The target is an acyltransferase from the bacterial family Cyclobacteriaceae, possibly a single domain of the full protein. Its binding site spans loops and strands, with a hydrophobic patch bordered by arginines.

Target sequence: MKIGKDTNIQMGLRVYSPWNIVIGSNCSIGHDSLLDGRRGIRIGDNVDLAGHIKIMTLGHDLDDPEYPTVGASVVIQDNASLFLGVSVLPGRTIAEGTAVALDSVITKDTEPWSIYAGNPAKKIRNRRIDHLSYHRNYKRYFH

The starting design is an 80-residue minibinder: MSDEDLSEYPATTQVVLRVLDLADSLLASGELTDRSNSAAARVIEELEERGLSRRADASDDDVGGLSREEVERILREVAS

Computed backbone of the complex, before any changes:
């Protein structure tokens, strides 16, 4: 698993196919998360994944015969923030700056700098910002 | 942007939205650094540990049972 500078990963991470997973710089990956890399996971820079995150790249909805996502990569773009307990279904792109509320399930690609919530997650609104400066001091809190 | 009807979302979701909106507003005004996403997650974890996230229907002055000032203080502490 390739990991950029200053990325912090907490305890309990479960990883499938780590050779297919790339994580950028200045990310935080919370405790007890699952990264299923069997079809590829790409996480950009300055991404915040809280605890109990599930990123799935294999799955099939038996009740949806049209273009079921049997195996497809997940992309989480720069500055995205997924709060506690969020799940991402196979083949989804979490756009830059997306924030996803607790326990939501991402079933479709997101719009950038937007807030999503629910199961299935829906866009609630745009965020008030459309950029973040690139600097993290997370390590200093946990000496 | 149009007014949002948040009443259909769980209380925990409403609290997340209020905390994130406050963090984004402080970032836009220059009162926070560029760590507002991590700060918001920390506030939400704090509220959940206290069992307060179920009270999401309050005004801007009451976020999950914490005052707006308390939420802002936590946000600034994490961002510093």
């Amino acid at each position: 698993m390739k990991i950029g500078k200053d990325t912090n990963i907490q305890m309990g991470l479960r990883v499938y196919s780590p050779w297919n997973i790339v994580i950028g710089s200045n990310c935080s990956i919370g405790h007890d998360s699952l990264l299923d890399g069997r079809r590829g996971i790409r996480i950009g820079d300055n991404v915040d994944l809280a605890g109990h995150i599930k990123i799935m790249t294999l799955g099939h909805d038996l009740d949806d015969p049209e273009y079921p996502t049997v195996g497809a990569s997940v992309v989480i773009q720069d500055n995205a923030s997924l709060f506690l307990g969020v799940s991402v279904l196979p083949g989804r792109t979490i756009a830059e700056g997306t924030a996803v509320a607790l326990d939501s399930v991402i079933t479709k690609d997101t719009e950038p700098w937007s807030i999503y919530a629910g199961n299935p997650a829906k866009k609630i609104r745009n965020r008030r910002i459309d950029h973040l400066s690139y600097h993290r001091n997370y390590k200093r809190y946990f000496h | 942007m149009s007014d949002e009807d948040l009443s259909e979302y769980p209380a925990t979701t409403q609290v997340v939205l209020r905390v994130l909106d406050l963090a984004d507003s402080l970032l836009a005004s220059g009162e926070l650094t560029d760590r507002s996403n991590s700060a918001a997650a920390r506030v939400i974890e704090e509220l959940e540990e206290r069992g307060l996230s179920r009270r999401a229907d309050a005004s801007d002055d009451d976020v999950g049972g914490l005052s707006r000032e308390e939420v802002e203080r936590i946000l600034r502490e994490v961002a510093s």

Two binder helices cover the site. On helix 1, V16, L17 and L20 rest on the hydrophobic patch, which includes target F83, A99, L102, I115 and I124. Binder D21 forms salt bridges with target R125 and R128, as does binder D24 with target R127. On helix 2, N37 hydrogen-bonds to target R127 and the N79 backbone, while binder A41 and I44 lie against target F83.

All structures and binding effects here come from computation, not from experiment. Each round makes changes to the incumbent, the best binder so far.

## Round 1: E4M+D24N

With E4M+D24N, computed binding goes down. In the incumbent, loop residue E4 pairs with target R125, and D24 on helix 1 pairs with target R127. Both changes remove a negative charge beside these arginines, a plausible cost, although the variant cannot be placed reliably enough to check. The starting design remains the incumbent.

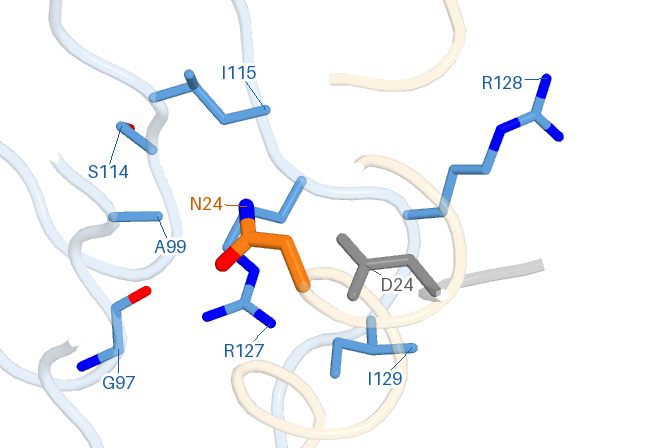
D24N is overlaid on the earlier pose near target R127, R128 and I129, with the old side chain gray, the new one orange and target residues blue. Dashes in these pictures mark polar contacts in a single prediction; a bond that most other predictions lack is treated as absent in the text.

## Round 2: D24F+R35E

D24F+R35E is computed to be strongly unfavorable. Phenylalanine cannot replace the salt bridge to target R127, and it adds bulk at a polar spot. Binder R35, on helix 2, only grazes target Y141, so D24F is the likelier cause, but no dependable pose emerges to confirm that.

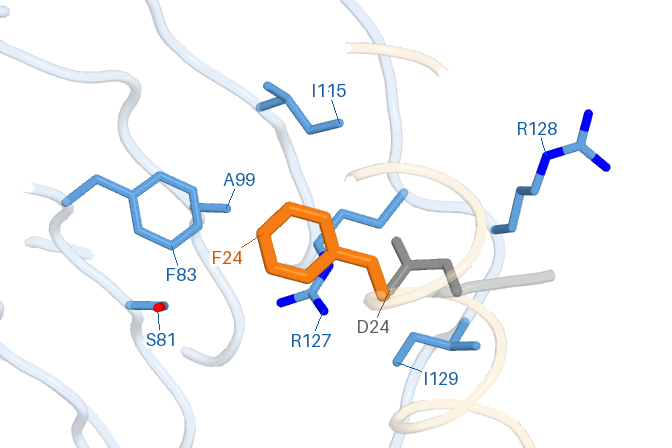
D24F is overlaid on the earlier pose among target I115, R127 and I129.

## Round 3: A28P+N37V

The modelled interaction gets weaker with A28P+N37V. Valine's side chain cannot make the hydrogen bonds that binder N37 offers target N79 and R127. Binder A28 has little contact to lose, but proline may disturb helix 1. Either could matter, and the variant's placement is uncertain.

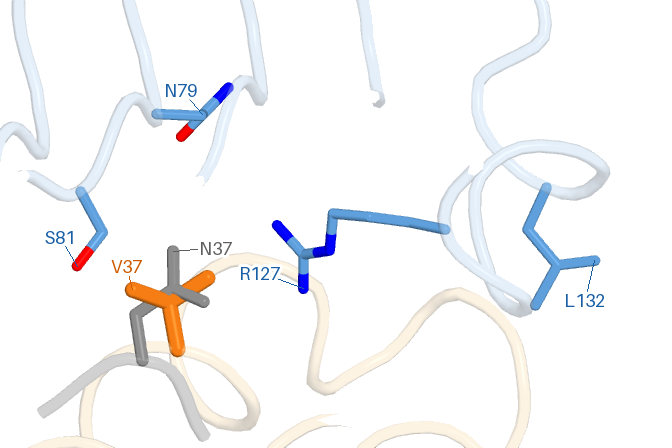
N37V is shown with target N79, S81, R127 and L132.

## Round 4: D24E+N37S

The D24E+N37S variant is predicted to bind much more weakly. Both original residues engage target R127. Glutamate keeps the charge but is longer, and serine stays polar but is shorter. No reliable pose is available, though the result suggests that reach matters here as well as chemical class.

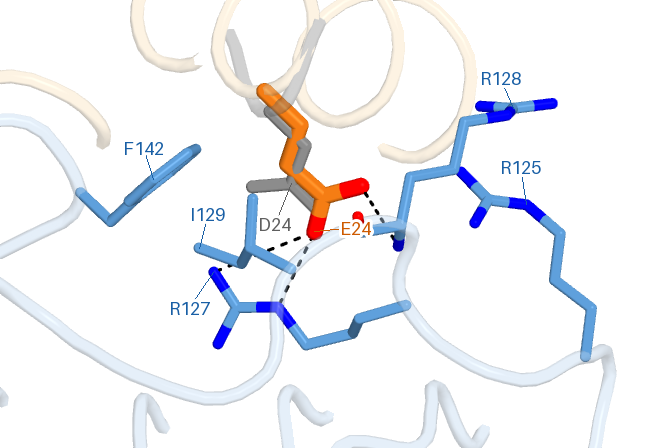
D24E appears beside target R125, R127, R128 and I129.

## Round 5: D21E+D24S

Computed binding goes down for D21E+D24S. On helix 1, glutamate could in principle still pair with target R125 and R128, whereas serine has no charge to offer target R127. The new contacts are unresolved, so the lost salt bridge is only a likely explanation.

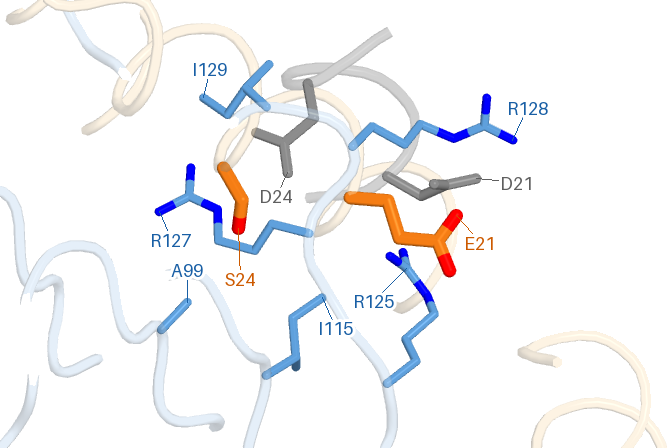
D21E+D24S is overlaid on the earlier pose beside target R125, R127 and R128.

## Round 6: D24N+S80R

D24N+S80R makes the modelled interaction much weaker. Asparagine again neutralizes the partner of target R127. The binder's terminal S80 lightly brushes target R140, so an arginine there might add repulsion, but the variant has no trustworthy pose in which to see it.

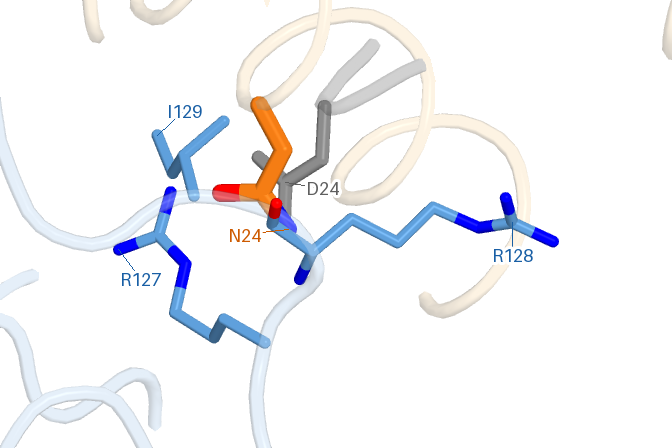
D24N is overlaid on the earlier pose next to target R127, R128 and I129.

## Round 7: V16F+S38R

With V16F+S38R, computed binding goes up sharply. On helix 1, V16 touches target F83, A101 and L102. The larger F16 keeps F83 and A101, leaves L102, and reaches target A99, V100 and I115, apparently filling the hydrophobic patch more fully. On helix 2, S38 hardly meets target D48. R38 forms a salt bridge and a backbone hydrogen bond with it, lies against target S28, and hydrogen-bonds to the backbone of target N26.

The binder also shifts: its D34 gains packing and a backbone hydrogen bond with target Y134, its A40 meets target F83, and its D24 leaves target R128. Both changes look useful, but their contributions cannot be separated. This variant becomes the incumbent.

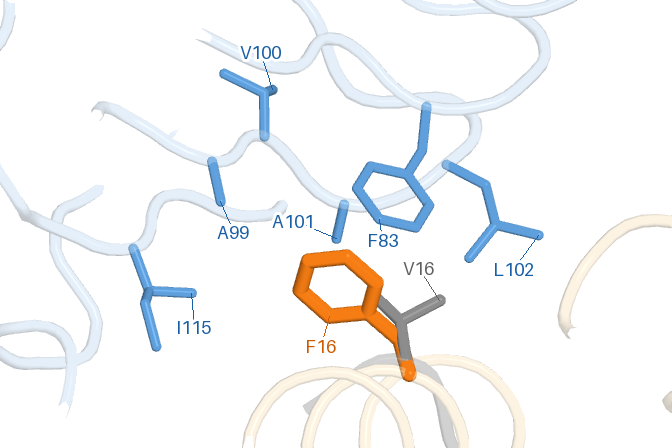
V16F is shown among target F83, A99, V100, A101, L102 and I115.

## Round 8: T13A+D24S

Against the new incumbent, T13A+D24S is computed to be very unfavorable. On helix 1, T13 now only skims target A117 and I124, while D24 still pairs with target R127 and touches I129. Losing that acid is the more obvious cost, though the variant's binding mode is unclear.

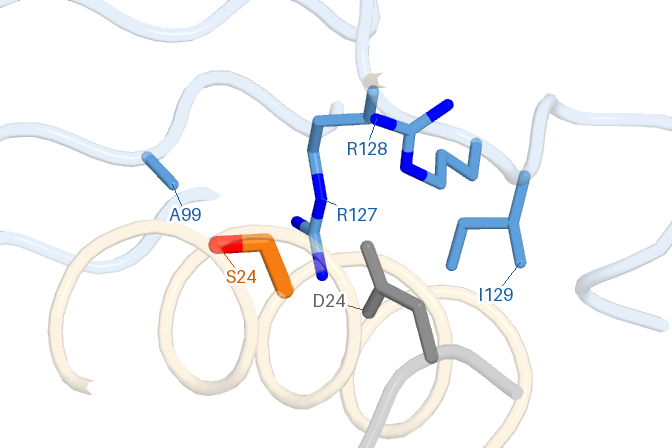
D24S is overlaid on the earlier pose near target A99, R127 and I129.

## Round 9: M1A+A41Y

M1A+A41Y is predicted to bind more weakly. The binder's first residue has little contact in either form. On helix 2, A41 sits against target F83, whereas tyrosine meets target A50 instead. Binder R35 gains target Y138, but binder L20 loses target A99 and binder D34 loses target Y134. The ring may be too large to preserve the surrounding fit.

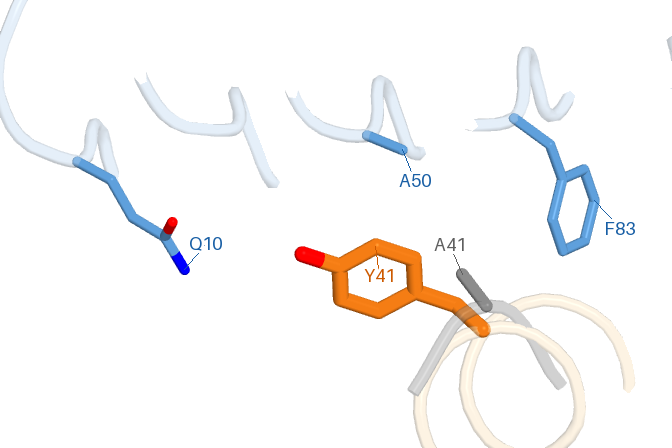
A41Y appears with target Q10, A50 and F83.

## Round 10: L20P+E48M

Computed binding goes down steeply with L20P+E48M. Binder L20 covers target A99 and I115, and E48 on helix 2 leans on target L84 and L102. Proline lacks the backbone NH that a helix needs and probably distorts helix 1. Without a credible pose, methionine's part is unknown.

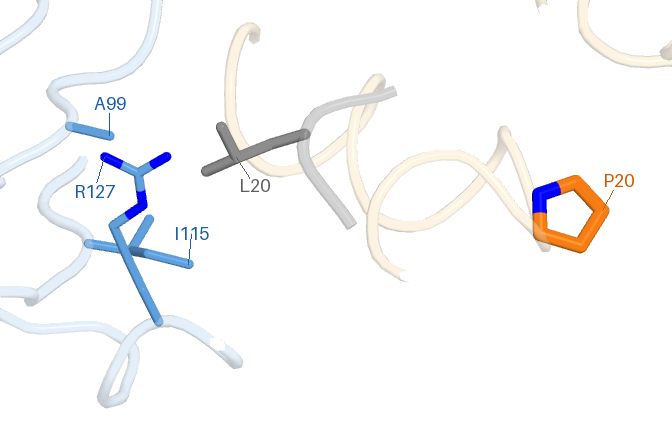
L20P is overlaid on the earlier pose beside target A99, I115 and R127.

## Round 11: F16E+L20F

The modelled interaction gets far weaker with F16E+L20F. Both helix 1 positions face target A99 and I115. Glutamate would put a charge on this hydrophobic surface, where shedding water is costly, and phenylalanine might crowd the space that leucine fills. These remain inferences, since the variant cannot be positioned with confidence.

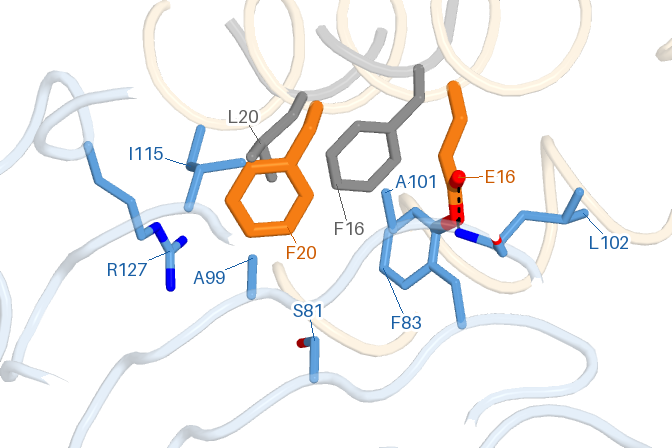
F16E+L20F is shown with target F83, A99, A101 and I115.

## Round 12: I44Y+L52I

I44Y+L52I is computed to be highly unfavorable. On helix 2, I44 touches target F83 and L102, but tyrosine keeps only L102. Binder F16 and L20 both lose target A99, and binder D34 loses its backbone hydrogen bond with target Y134. Binder loop position 52 has no lasting contact either way, which points toward tyrosine's bulk as the problem.

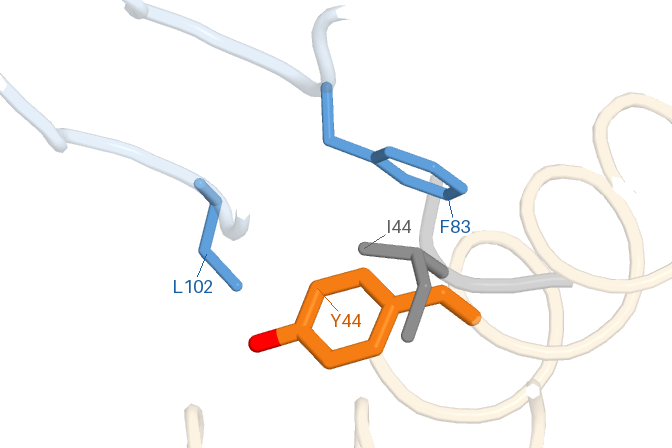
I44Y appears beside target F83 and L102.

## Round 13: M1Q+S36W

M1Q+S36W is predicted to bind far more weakly. The new glutamine merely brushes target R125 and N126. On helix 2, tryptophan lies against target Y134, which serine scarcely reaches, but the binder moves and its D34 loses both packing and hydrogen bonding with Y134. The new contact seems to displace more useful ones.

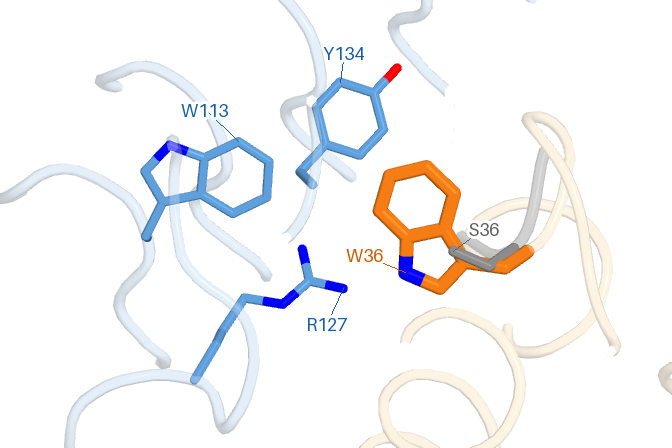
S36W is shown with target W113, R127 and Y134.

## Round 14: M1Q+A40I

With M1Q+A40I, computed binding goes down a long way. Binder position 1 makes no stable contact. On helix 2, A40 rests on target F83, but isoleucine only grazes target Y141 in a shifted pose. Binder L6, Y9 and L17 gain contacts along the target's strands, while binder F16 loses target A99, V100 and I115. Extra bulk beside target F83 may push the binder out of its seat.

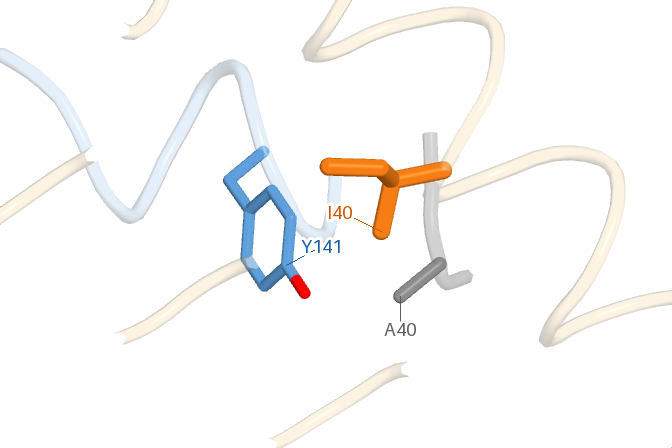
A40I is shown near target Y141, with the old binder overlaid on the new pose.

## Round 15: D24V+E45Y

D24V+E45Y leaves the modelled interaction much weaker. Valine cannot form a salt bridge with target R127, while E45 on helix 2 has only marginal contact with target A50 and G51 to lose. The pose is uncertain, but the result matches every earlier replacement of binder D24.

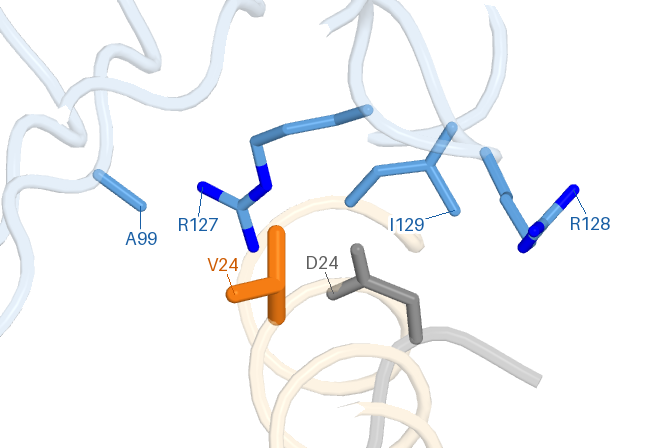
D24V is overlaid on the earlier pose near target R127, R128 and I129.

## Round 16: L17V+N37H

L17V+N37H is computed to be markedly unfavorable. On helix 1, the shorter valine hardly reaches target I115 and I124, where leucine sits firmly. On helix 2, histidine touches target D48 and S81 but lacks asparagine's hydrogen bonds to target N79 and R127. Both losses plausibly contribute.

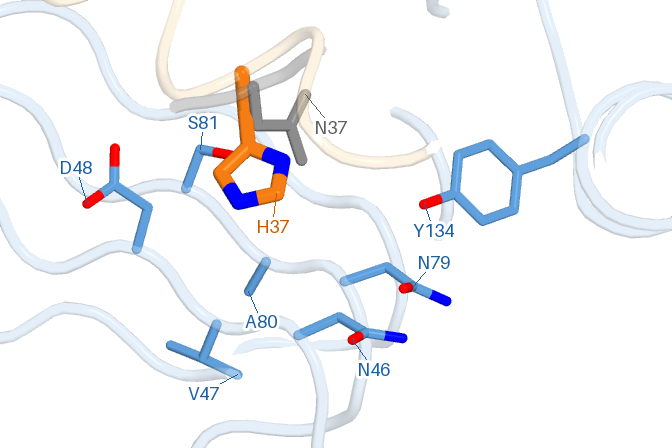
N37H appears among target D48, N79, S81 and Y134.

## Round 17: R35V+I44Y

The R35V+I44Y variant is predicted to bind much more weakly. Binder position 35 stays peripheral, and Y44 again keeps target L102 but loses F83. The pose moves, separating binder L20 from target A99 and loosening contacts with target Y134. A similar result with a different companion change strengthens the case that tyrosine fits poorly here.

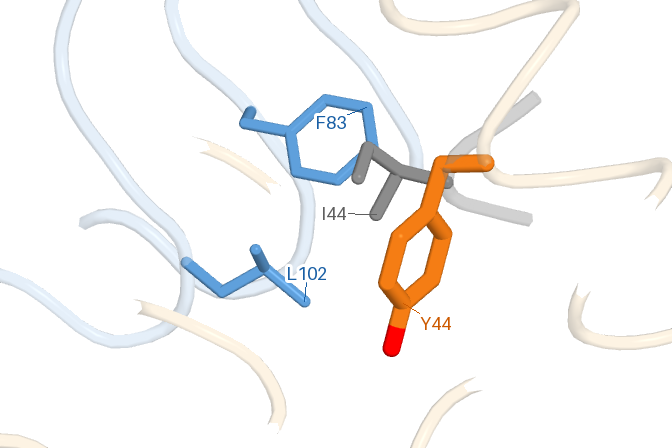
I44Y is shown next to target F83 and L102.

## Round 18: D21Q+R38N

Computed binding goes down greatly with D21Q+R38N. Binder D21 pairs with target R125 and R128, and binder R38 with target D48. Neutral amides can form none of these salt bridges, and asparagine lacks arginine's reach. Lost charge pairing is a reasonable reading, though no secure pose supports it.

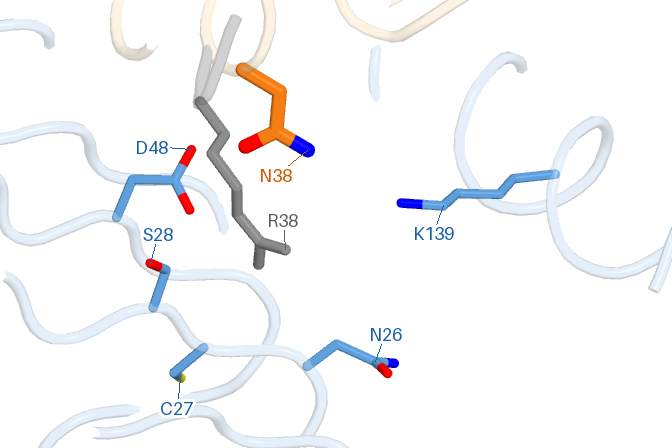
R38N appears with target N26, S28 and D48.

## Round 19: L27A+I44V

The modelled interaction gets stronger with L27A+I44V. On helix 1, alanine gives up leucine's contact with target Y134 and just brushes L132. On helix 2, valine keeps target F83 but releases L102. Binder E45 gains a hydrogen bond to target H31, while binder D34 loses its backbone hydrogen bond with target Y134. Smaller side chains may let the helices settle better, but the contacts do not clearly explain the gain. Both changes are kept.

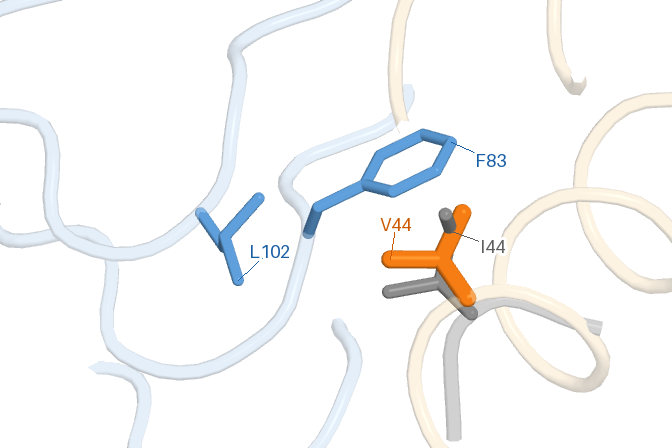
I44V is shown beside target F83 and L102.

## What this target wants

The best design overall carries V16F+L27A+S38R+I44V. It has a confidently modelled interface and is predicted to bind far more tightly than the start.

Final sequence: MSDEDLSEYPATTQVFLRVLDLADSLAASGELTDRSNRAAARVVEELEERGLSRRADASDDDVGGLSREEVERILREVAS

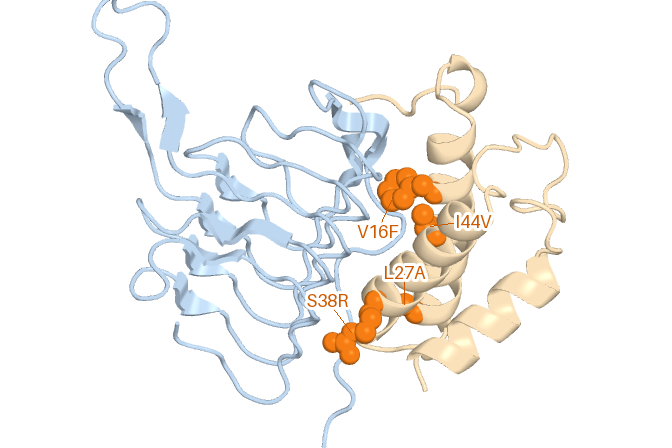
The final complex shows the target in pale blue and the binder in pale orange, with side chains that differ from the start as orange spheres.

Because every round pairs two changes, preferences at single positions are inferences. The predictions favor a hydrophobic face on binder helix 1: an aromatic F16 spanning target F83 to I115, supported by L17 and L20. On helix 2 they favor compact side chains, A40, A41 and V44, against target F83.

Around that core, they favor matched polar partners. Binder D21 and D24 supply acids for target R125, R128 and R127, and binder N37 supplies an amide for target N79 and R127. Binder R38 offers a long, positive side chain beside target S28 and D48, although the final model shows packing there without the earlier salt bridge.

The predictions disfavor designs that replace binder D24 or N37, even conservatively, or neutralize D21 and R38 together. They also argue against a charge at binder position 16, proline in helix 1, and bulkier side chains at binder positions 36, 40, 41 and 44.